# Nanobody design against a GrpB family protein

The starting design is a 123-residue nanobody (VHH) modelled against a GrpB family protein from Anaerolineaceae.

Target: MLVADAAIGIILEELTEVWIEHIGSTAVPGLAGSGIIDLMLISSPDQIEPVQKALDRLGFQQPHPNDPLSSTPLVRVASMPYEGKSYLINLYIVDKDSPRVNQFRTFRDRLRLDPAFRSAYQDLKRSFFARGSLSPSEYTRVKSEFIQRALS

Starting binder: QVQLVESGGGLVQAGGSLRLSCTASGRTSSLEYMAWFRQAPGKERDRVSAIHLIVGWIWYHDSVKGRFTISRDNAKNTVYLQMNSLKPEDTAVYYCAARPGRPSYGRRRDRYWGQGTQVTVSS

Predicted structure:
């Protein structure tokens, strides 16, 4: 929570005319997850390139080529130390007219408001951790399929 | 209300060092972000370095990376800028800035500013 708020504030020191929301499982109080902070930055289409340049100046980076996120367009990553831990941040840059805006909001809001949906998502994540190790691409695919079903 | 007071500026030869201090007073408990800016004559004010007071986020402009170090003493509400290997192009008025608190829906909160301290680097 504090780390997500800090990251948003830092981005807004450089950028105006954008909208940033905490999304994903870390935006849901008490929900177990990967610990990665997912942020959505909403921008008009003509501002997307200037936004990327500003984020690069702030030290956000493109995902490493071996990272499954490297195949996702318009993503930047960073890390933020807090209390002896390093928190990873995924920042999704989204066109204000994209259906992804509502998809991210609906997933987060459903995790917040629907205990059965929340429990199903936690069970999915526990099953991956119980197997010991997963390829990053397998985890990403299964998570995406769960999210797509939840949005339908 | 928050007041910011800079100190430590002055005249120094190229290659030299200075340490700037910025002390915050007043309603400082809400501050979460402090930064150093500089403004050379006829130029816009540019961010040089920044530090988040709650998390360990530190940022440097590329032109000073490796030469300048930002640090803090939260007990004294003070942020420092150690400037090493100074160059004539570092000559500017250096300003401390601070910003309160939590993000609001895409809206940047107003910053507090100090009055500035002159740094002059002679060749």
């Amino acid at each position: 929570m504090l780390v997500a708020d800090a990251a948003i504030g830092i981005i807004l020191e450089e950028l105006t005319e954008v909208w940033i929301e905490h999304i994903g499982s870390t935006a849901v109080p008490g929900l177990a997850g990967s610990g990665i902070i997912d942020l959505m930055l909403i921008s008009s289409p003509d501002q997307i390139e200037p936004v990327q340049k500003a984020l690069d100046r702030l030290g956000f980076q493109q995902p490493h080529p071996n990272d499954p996120l490297s195949s996702t367009p318009l993503v930047r990553v960073a890390s933020m130390p807090y209390e002896g831990k390093s928190y990873l941040i995924n920042l999704y840059i989204v066109d204000k007219d994209s259906p992804r805006v509502n998809q991210f909001r609906t997933f987060r809001d459903r995790l917040r408001l629907d205990p059965a949906f929340r429990s199903a998502y936690q069970d999915l994540k526990r099953s991956f951790f119980a197997r010991g190790s997963l390829s990053p691409s397998e985890y990403t695919r299964v998570k995406s399929e769960f999210i797509q079903r939840a949005l339908s | 209300q928050v007041q910011l007071v800079e100190s430590g500026g002055g005249l120094v030869q190229a290659g030299g060092s200075l340490r700037l201090s910025c002390t915050a007073s007043g309603r400082t408990s809400s501050l979460e972000y402090m930064a150093w800016f500089r403004q050379a004559p006829g130029k816009e004010r540019d961010r040089v370095s920044a530090i988040h007071l709650i998390v360990g986020w530190i940022w440097y402009h590329d032109s000073v990376k490796g030469r300048f170090t930002i640090s803090r003493d939260n007990a004294k509400n003070t942020v420092y800028l150690q400037m090493n290997s100074l160059k004539p192009e570092d000559t500017a008025v250096y300003y401390c800035a601070a910003r309160p608190g939590r993000p609001s829906y895409g809206r940047r909160r107003d910053r507090y500013w100090g009055q500035g301290t002159q740094v002059t680097v002679s060749s």

Numbering is sequential along each chain, with no antibody scheme. All structures and binding effects here come from prediction, not laboratory testing.

The binder sits on the target's N-terminal helix. CDR2 covers a hydrophobic patch that includes target Val3, Ala6, Ile10, Leu58 and Met80, while CDR3 reaches target Ile8, Leu12 and Trp19. Binder Arg99 and Arg111 form salt bridges with target Glu13, and framework Arg47 pairs with target Glu14.

Each step modifies the incumbent, the best design so far, and is compared with it.

## Step 1: Val55→Trp/Arg108→Tyr

For binding to the target, Val55→Trp/Arg108→Tyr is predicted to be strongly detrimental. Binder Val55 nestles against target Val3, Ala6 and Met80, and binder Arg108 lies along target Leu12 and Glu13. The variant cannot be placed reliably. Tryptophan may crowd the patch, and tyrosine removes a positive charge near a glutamate. The incumbent stays.

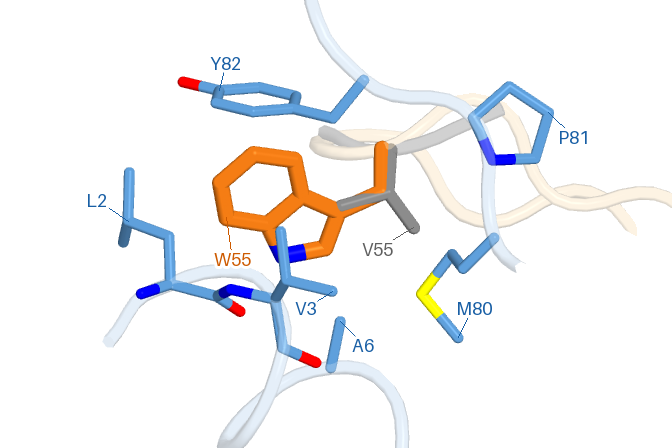
Val55→Trp overlaid on the incumbent's pose near target Val3, Ala6 and Met80, with the old side chain gray, the new one orange and target residues blue. Dashes in these pictures mark polar contacts in a single prediction; some don't hold up in repeat predictions, and the text doesn't count them.

## Step 2: Gly106→Met/Arg108→His

With Gly106→Met/Arg108→His, predicted affinity worsens sharply. Binder Gly106 only grazes target Leu12, Val18 and Trp19. Methionine could restrict the CDR3 backbone, while histidine lacks Arg108's reach and dependable charge. No trustworthy pose emerges to test either idea, and both are dropped.

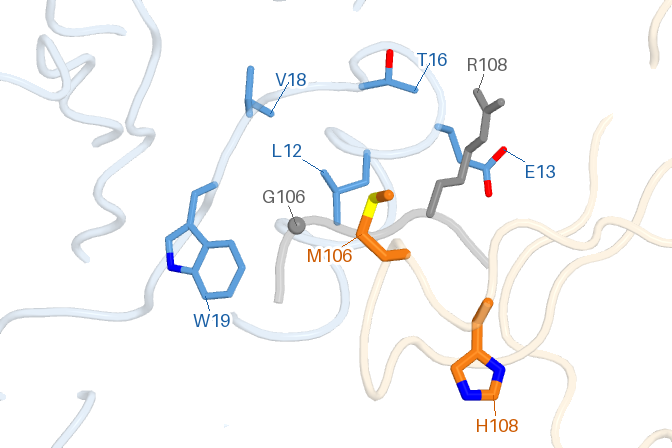
Gly106→Met/Arg108→His overlaid on the incumbent's pose near target Leu12, Glu13 and Trp19.

## Step 3: Tyr33→Trp/Pro103→Leu/Arg111→Lys

In the presence of Tyr33→Trp/Pro103→Leu/Arg111→Lys, modelled binding appears greatly diminished. Binder Tyr33, in CDR1, and Arg111 both meet target Glu13, and binder Pro103 rests on target Ile8. Lysine keeps the charge, but the set reshapes two Glu13 partners and removes a rigid proline. The variant's placement is uncertain, and it is discarded.

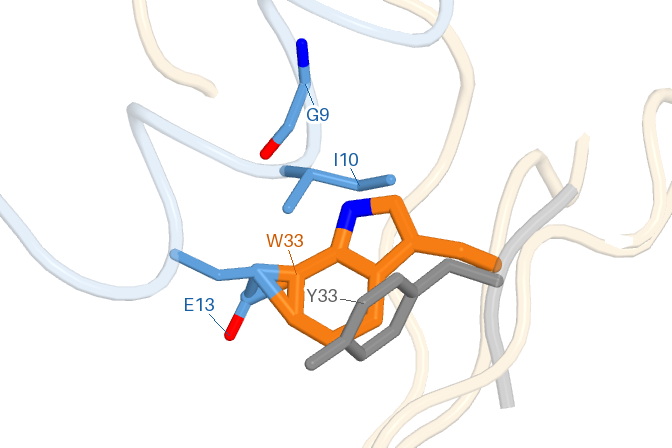
Tyr33→Trp beside target Gly9, Ile10 and Glu13.

## Step 4: His52→Trp/Trp59→Asp

There is reason to expect that His52→Trp/Trp59→Asp makes binding weaker. In CDR2, His52 contacts target Ala6 and Ile10, and Trp59 covers target Leu58. Aspartate is a poor partner for leucine, and tryptophan may be too large against the helix, though the pose is too uncertain to tell. Neither is kept.

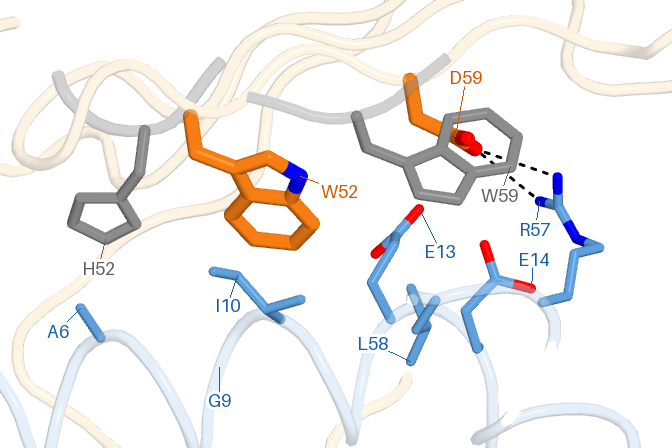
His52→Trp/Trp59→Asp near target Ala6, Ile10 and Leu58.

## Step 5: Ile54→Val/Pro103→Asn/Tyr105→Arg

As a variant of the incumbent, Ile54→Val/Pro103→Asn/Tyr105→Arg is a much weaker predicted binder. The original residues touch target Tyr82, Ile8 and Trp19, respectively. Shortening the first and making the others more polar may cost hydrophobic contact, but without a dependable pose none can be singled out. The incumbent stands.

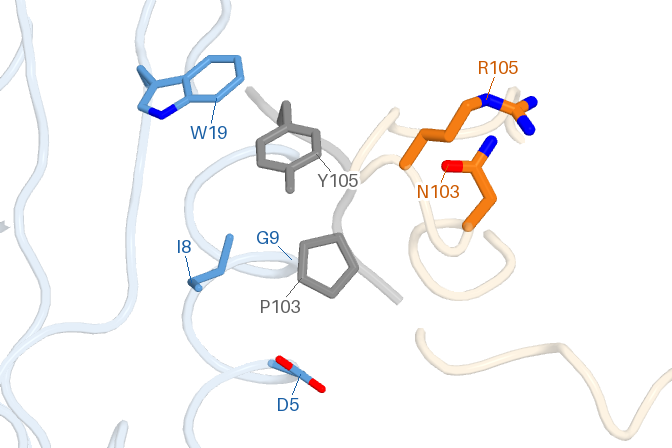
Pro103→Asn/Tyr105→Arg overlaid on the incumbent's pose near target Ile8 and Trp19.

## Step 6: Arg99→Lys/Ser104→Phe

Arg99→Lys/Ser104→Phe in the binder markedly weakens predicted binding. Binder Arg99 pairs with target Glu13, whereas binder Ser104 just brushes target Leu12. Lysine may not reproduce arginine's salt-bridge geometry, and phenylalanine may have little to rest against. The variant finds no convincing placement and is set aside.

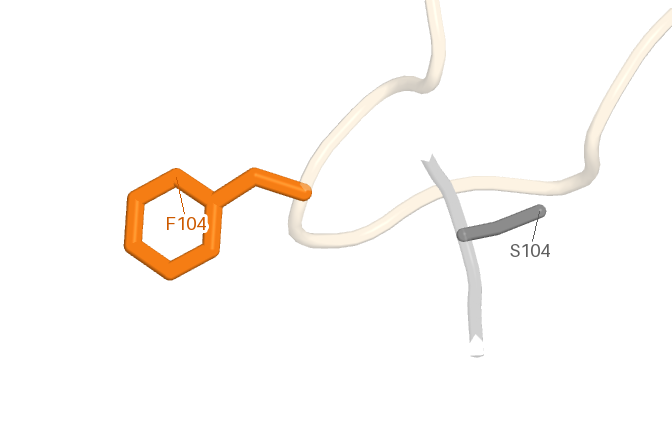
Ser104→Phe overlaid on the incumbent's pose, with no target residue close enough to draw.

## Step 7: Tyr105→Leu/Arg108→Gly

For binding, Tyr105→Leu/Arg108→Gly is predicted to be highly detrimental. It removes the binder's ring beside target Trp19 and its side chain along target Leu12 and Glu13, leaving no reliable pose. The pair is dropped. Arg108 may matter, given steps 1 and 2, but it never changes alone.

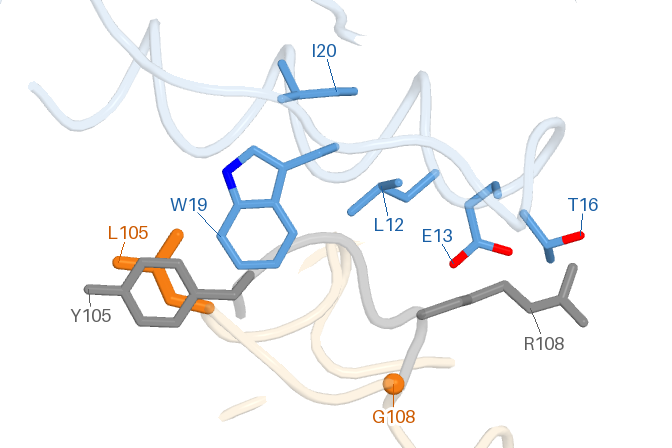
Tyr105→Leu/Arg108→Gly overlaid on the incumbent's pose near target Leu12, Glu13 and Trp19.

## Step 8: Gly56→Glu/Ser104→Asn/Arg111→Tyr

With Gly56→Glu/Ser104→Asn/Arg111→Tyr, predicted affinity improves. Binder Glu56 keeps glycine's backbone hydrogen bond to target Pro81 and also leans on that residue. Binder Asn104 remains peripheral. Binder Tyr111 replaces the salt bridge to target Glu13 with a hydrogen bond and close contact, and binder Arg109 now engages Glu13 too. The added contacts plausibly offset the lost charge. All three substitutions enter the incumbent.

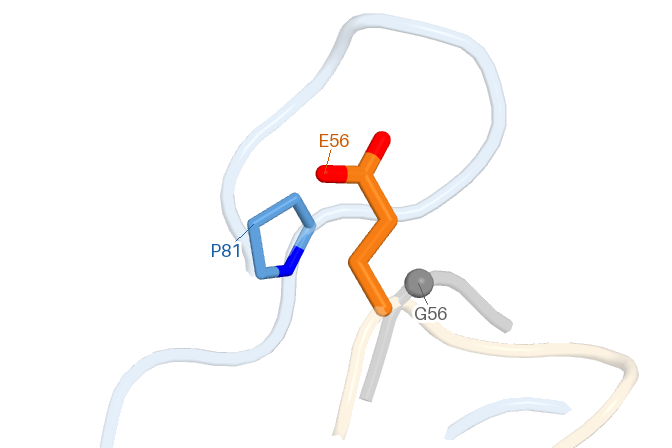
Gly56→Glu beside target Pro81.

## Step 9: Arg99→Tyr/Arg102→Leu/Tyr111→Phe

In the presence of Arg99→Tyr/Arg102→Leu/Tyr111→Phe, modelled binding appears severely diminished. The binder gives up Arg99's charge and Tyr111's hydroxyl, both directed at target Glu13, plus Arg102, which skims target Asp5 and Ile8. Poorer support for Glu13 is a plausible cause, although the pose is unresolved. None carries forward.

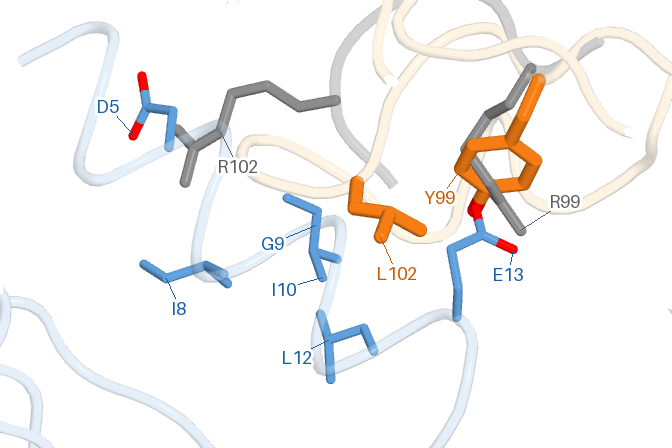
Arg99→Tyr/Arg102→Leu overlaid on the incumbent's pose near target Asp5, Ile8 and Glu13.

## Step 10: Pro100→Thr/Tyr105→Arg

Pro100→Thr/Tyr105→Arg is expected to make binding stronger. Binder position 100 has no steady target contact either way. Binder Tyr105 touches target Leu12 and Trp19 and hydrogen-bonds to the Ile20 backbone. Arginine instead lies against target Val18 and Trp19 and bonds to the backbone of Glu17 and Val18.

A long hydrogen-bond donor seems to suit this stretch, though Thr100 could help by reshaping CDR3. The same arginine appears in step 5, so its companions or background probably matter. The pair joins the incumbent.

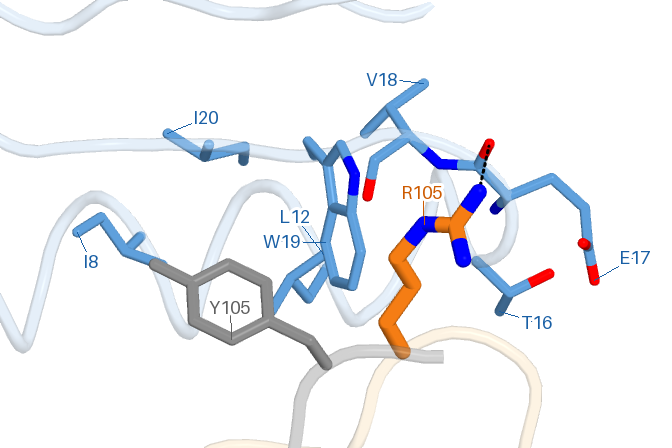
Tyr105→Arg near target Glu17, Val18 and Trp19.

## Step 11: Trp57→Tyr/Tyr111→Asn

Relative to the incumbent, Trp57→Tyr/Tyr111→Asn is a weaker predicted binder. Binder Tyr57 still touches target Ile10 and bonds to the Leu58 backbone, but loses tryptophan's packing against Leu58. Binder Asn111, probably too short, loses the hydrogen bond to target Glu13. Binder Arg102 gains contact with target Asp5, while binder Val55 and Pro103 shed contacts. Both substitutions are dropped.

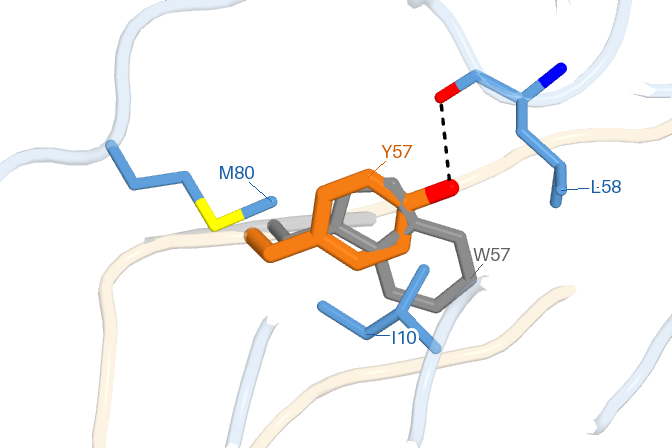
Trp57→Tyr near target Ile10, Leu58 and Met80.

## Step 12: Val55→Leu/Arg105→Pro

Val55→Leu/Arg105→Pro greatly weakens predicted binding. Binder Leu55 keeps valine's contacts and adds target Tyr82. Binder Pro105 still touches target Trp19 but cannot donate hydrogen bonds, so those to target Glu17 and Val18 vanish. Binder Gly106 also loses its backbone bond to target Thr16, and binder Trp57 its bond to target Leu58. These losses may explain the decline, and the incumbent remains.

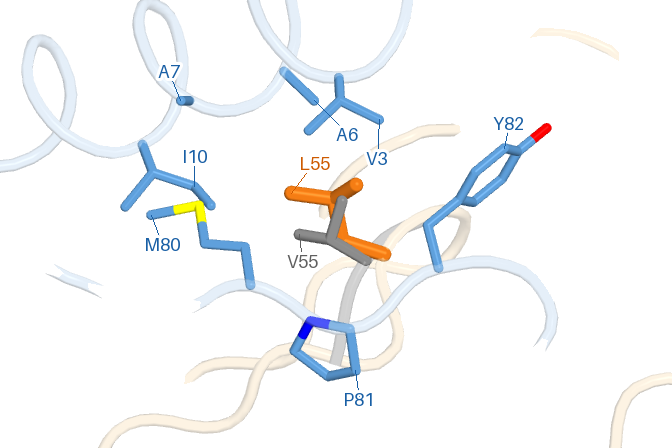
Val55→Leu near target Val3, Ala6, Met80 and Tyr82.

## Step 13: His52→Phe/Trp59→Leu

For binding, His52→Phe/Trp59→Leu is predicted to be beneficial. Binder Phe52 contacts target Ile10 and Glu13, where histidine meets Ala6 and Ile10, and binder Leu59 still covers target Leu58. Binder Tyr33 gains a hydrogen bond to target Glu13, while binder Arg47 loses a salt bridge to it and binder Glu56 its backbone bond to target Pro81. Compared with step 4, moderately sized nonpolar groups seem to fit better. Both are carried forward.

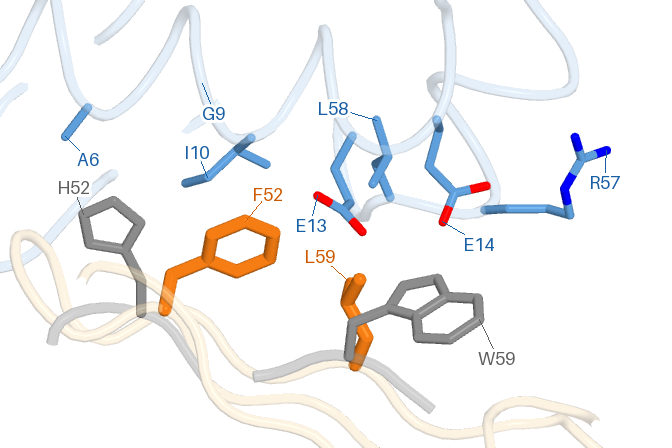
His52→Phe/Trp59→Leu near target Ile10, Glu13 and Leu58.

## Step 14: Phe52→Ile/Arg102→Ser/Tyr111→Phe

With Phe52→Ile/Arg102→Ser/Tyr111→Phe, predicted affinity worsens considerably. The binder loses its ring over target Ile10, a long side chain along target Ile8 and Gly9, and a hydroxyl bonded to target Glu13. Any of these could matter, and no credible pose distinguishes them. The set is discarded.

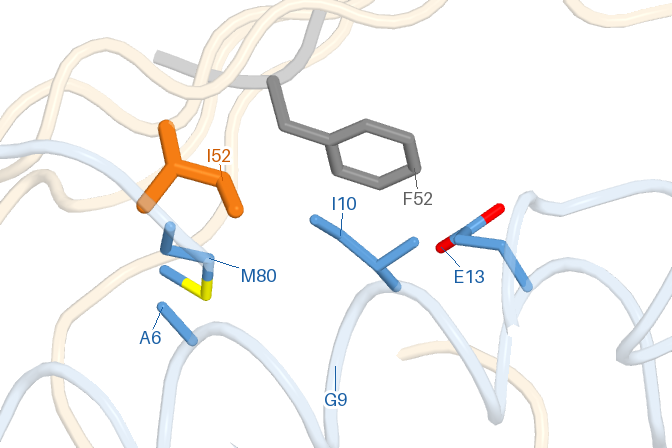
Phe52→Ile near target Ala6, Ile10 and Glu13.

## Step 15: Phe52→Tyr/Val55→Leu

In the presence of Phe52→Tyr/Val55→Leu, modelled binding appears much diminished. Binder Tyr52 adds a hydrogen bond to target Glu14, and binder Leu55 spreads onto target Val3, Ala7, Ile10 and Met80. However, binder Tyr33 loses its bond to target Glu13, and binder Arg102 leaves target Gly9. The contacts do not readily explain so large a decline. Neither substitution is kept.

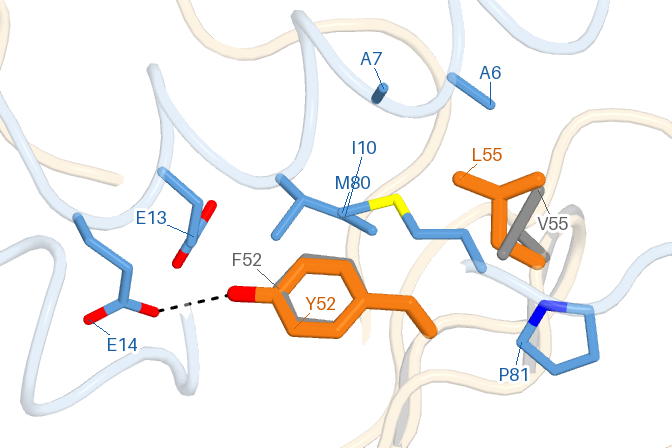
Phe52→Tyr/Val55→Leu near target Ile10, Glu14 and Met80.

## The resulting design

The best design comes from step 13 and carries His52→Phe/Gly56→Glu/Trp59→Leu/Pro100→Thr/Ser104→Asn/Tyr105→Arg/Arg111→Tyr. It is predicted to bind far better than the start, with moderate confidence in its interface.

Final binder: QVQLVESGGGLVQAGGSLRLSCTASGRTSSLEYMAWFRQAPGKERDRVSAIFLIVEWILYHDSVKGRFTISRDNAKNTVYLQMNSLKPEDTAVYYCAARTGRPNRGRRRDYYWGQGTQVTVSS

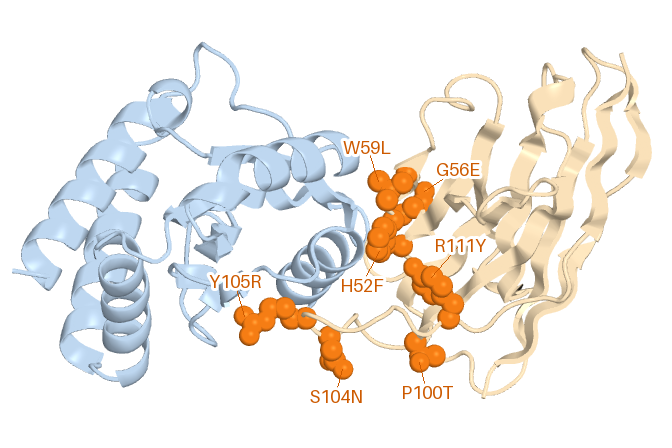
The final complex, target pale blue and binder pale orange, with side chains that differ from the start as orange spheres.

## What the predictions favor

Substitutions always come in groups here, so individual preferences are inferences.

Target Glu13 is the polar hub. The predictions favor surrounding it with binder arginines at 99 and 109 and tyrosine hydroxyls at 33 and 111, with Arg47 pairing with target Glu14.

On the hydrophobic patch, they favor binder Phe52 and Trp57 over target Ile10, Leu59 against target Leu58, and compact Ile54 and Val55 around target Ala6. In CDR3, they favor Arg102 and Pro103 along the helix, Arg105 against target Val18 and Trp19, and Gly106 bonding to the target Thr16 backbone.

Changes to avoid, each seen only in weaker predicted binders, include enlarging Val55, replacing Arg99, Arg102, Pro103 or Arg108, removing Tyr111's hydroxyl, and placing aspartate at 59 or proline at 105. Extra contacts alone do not ensure better predicted binding.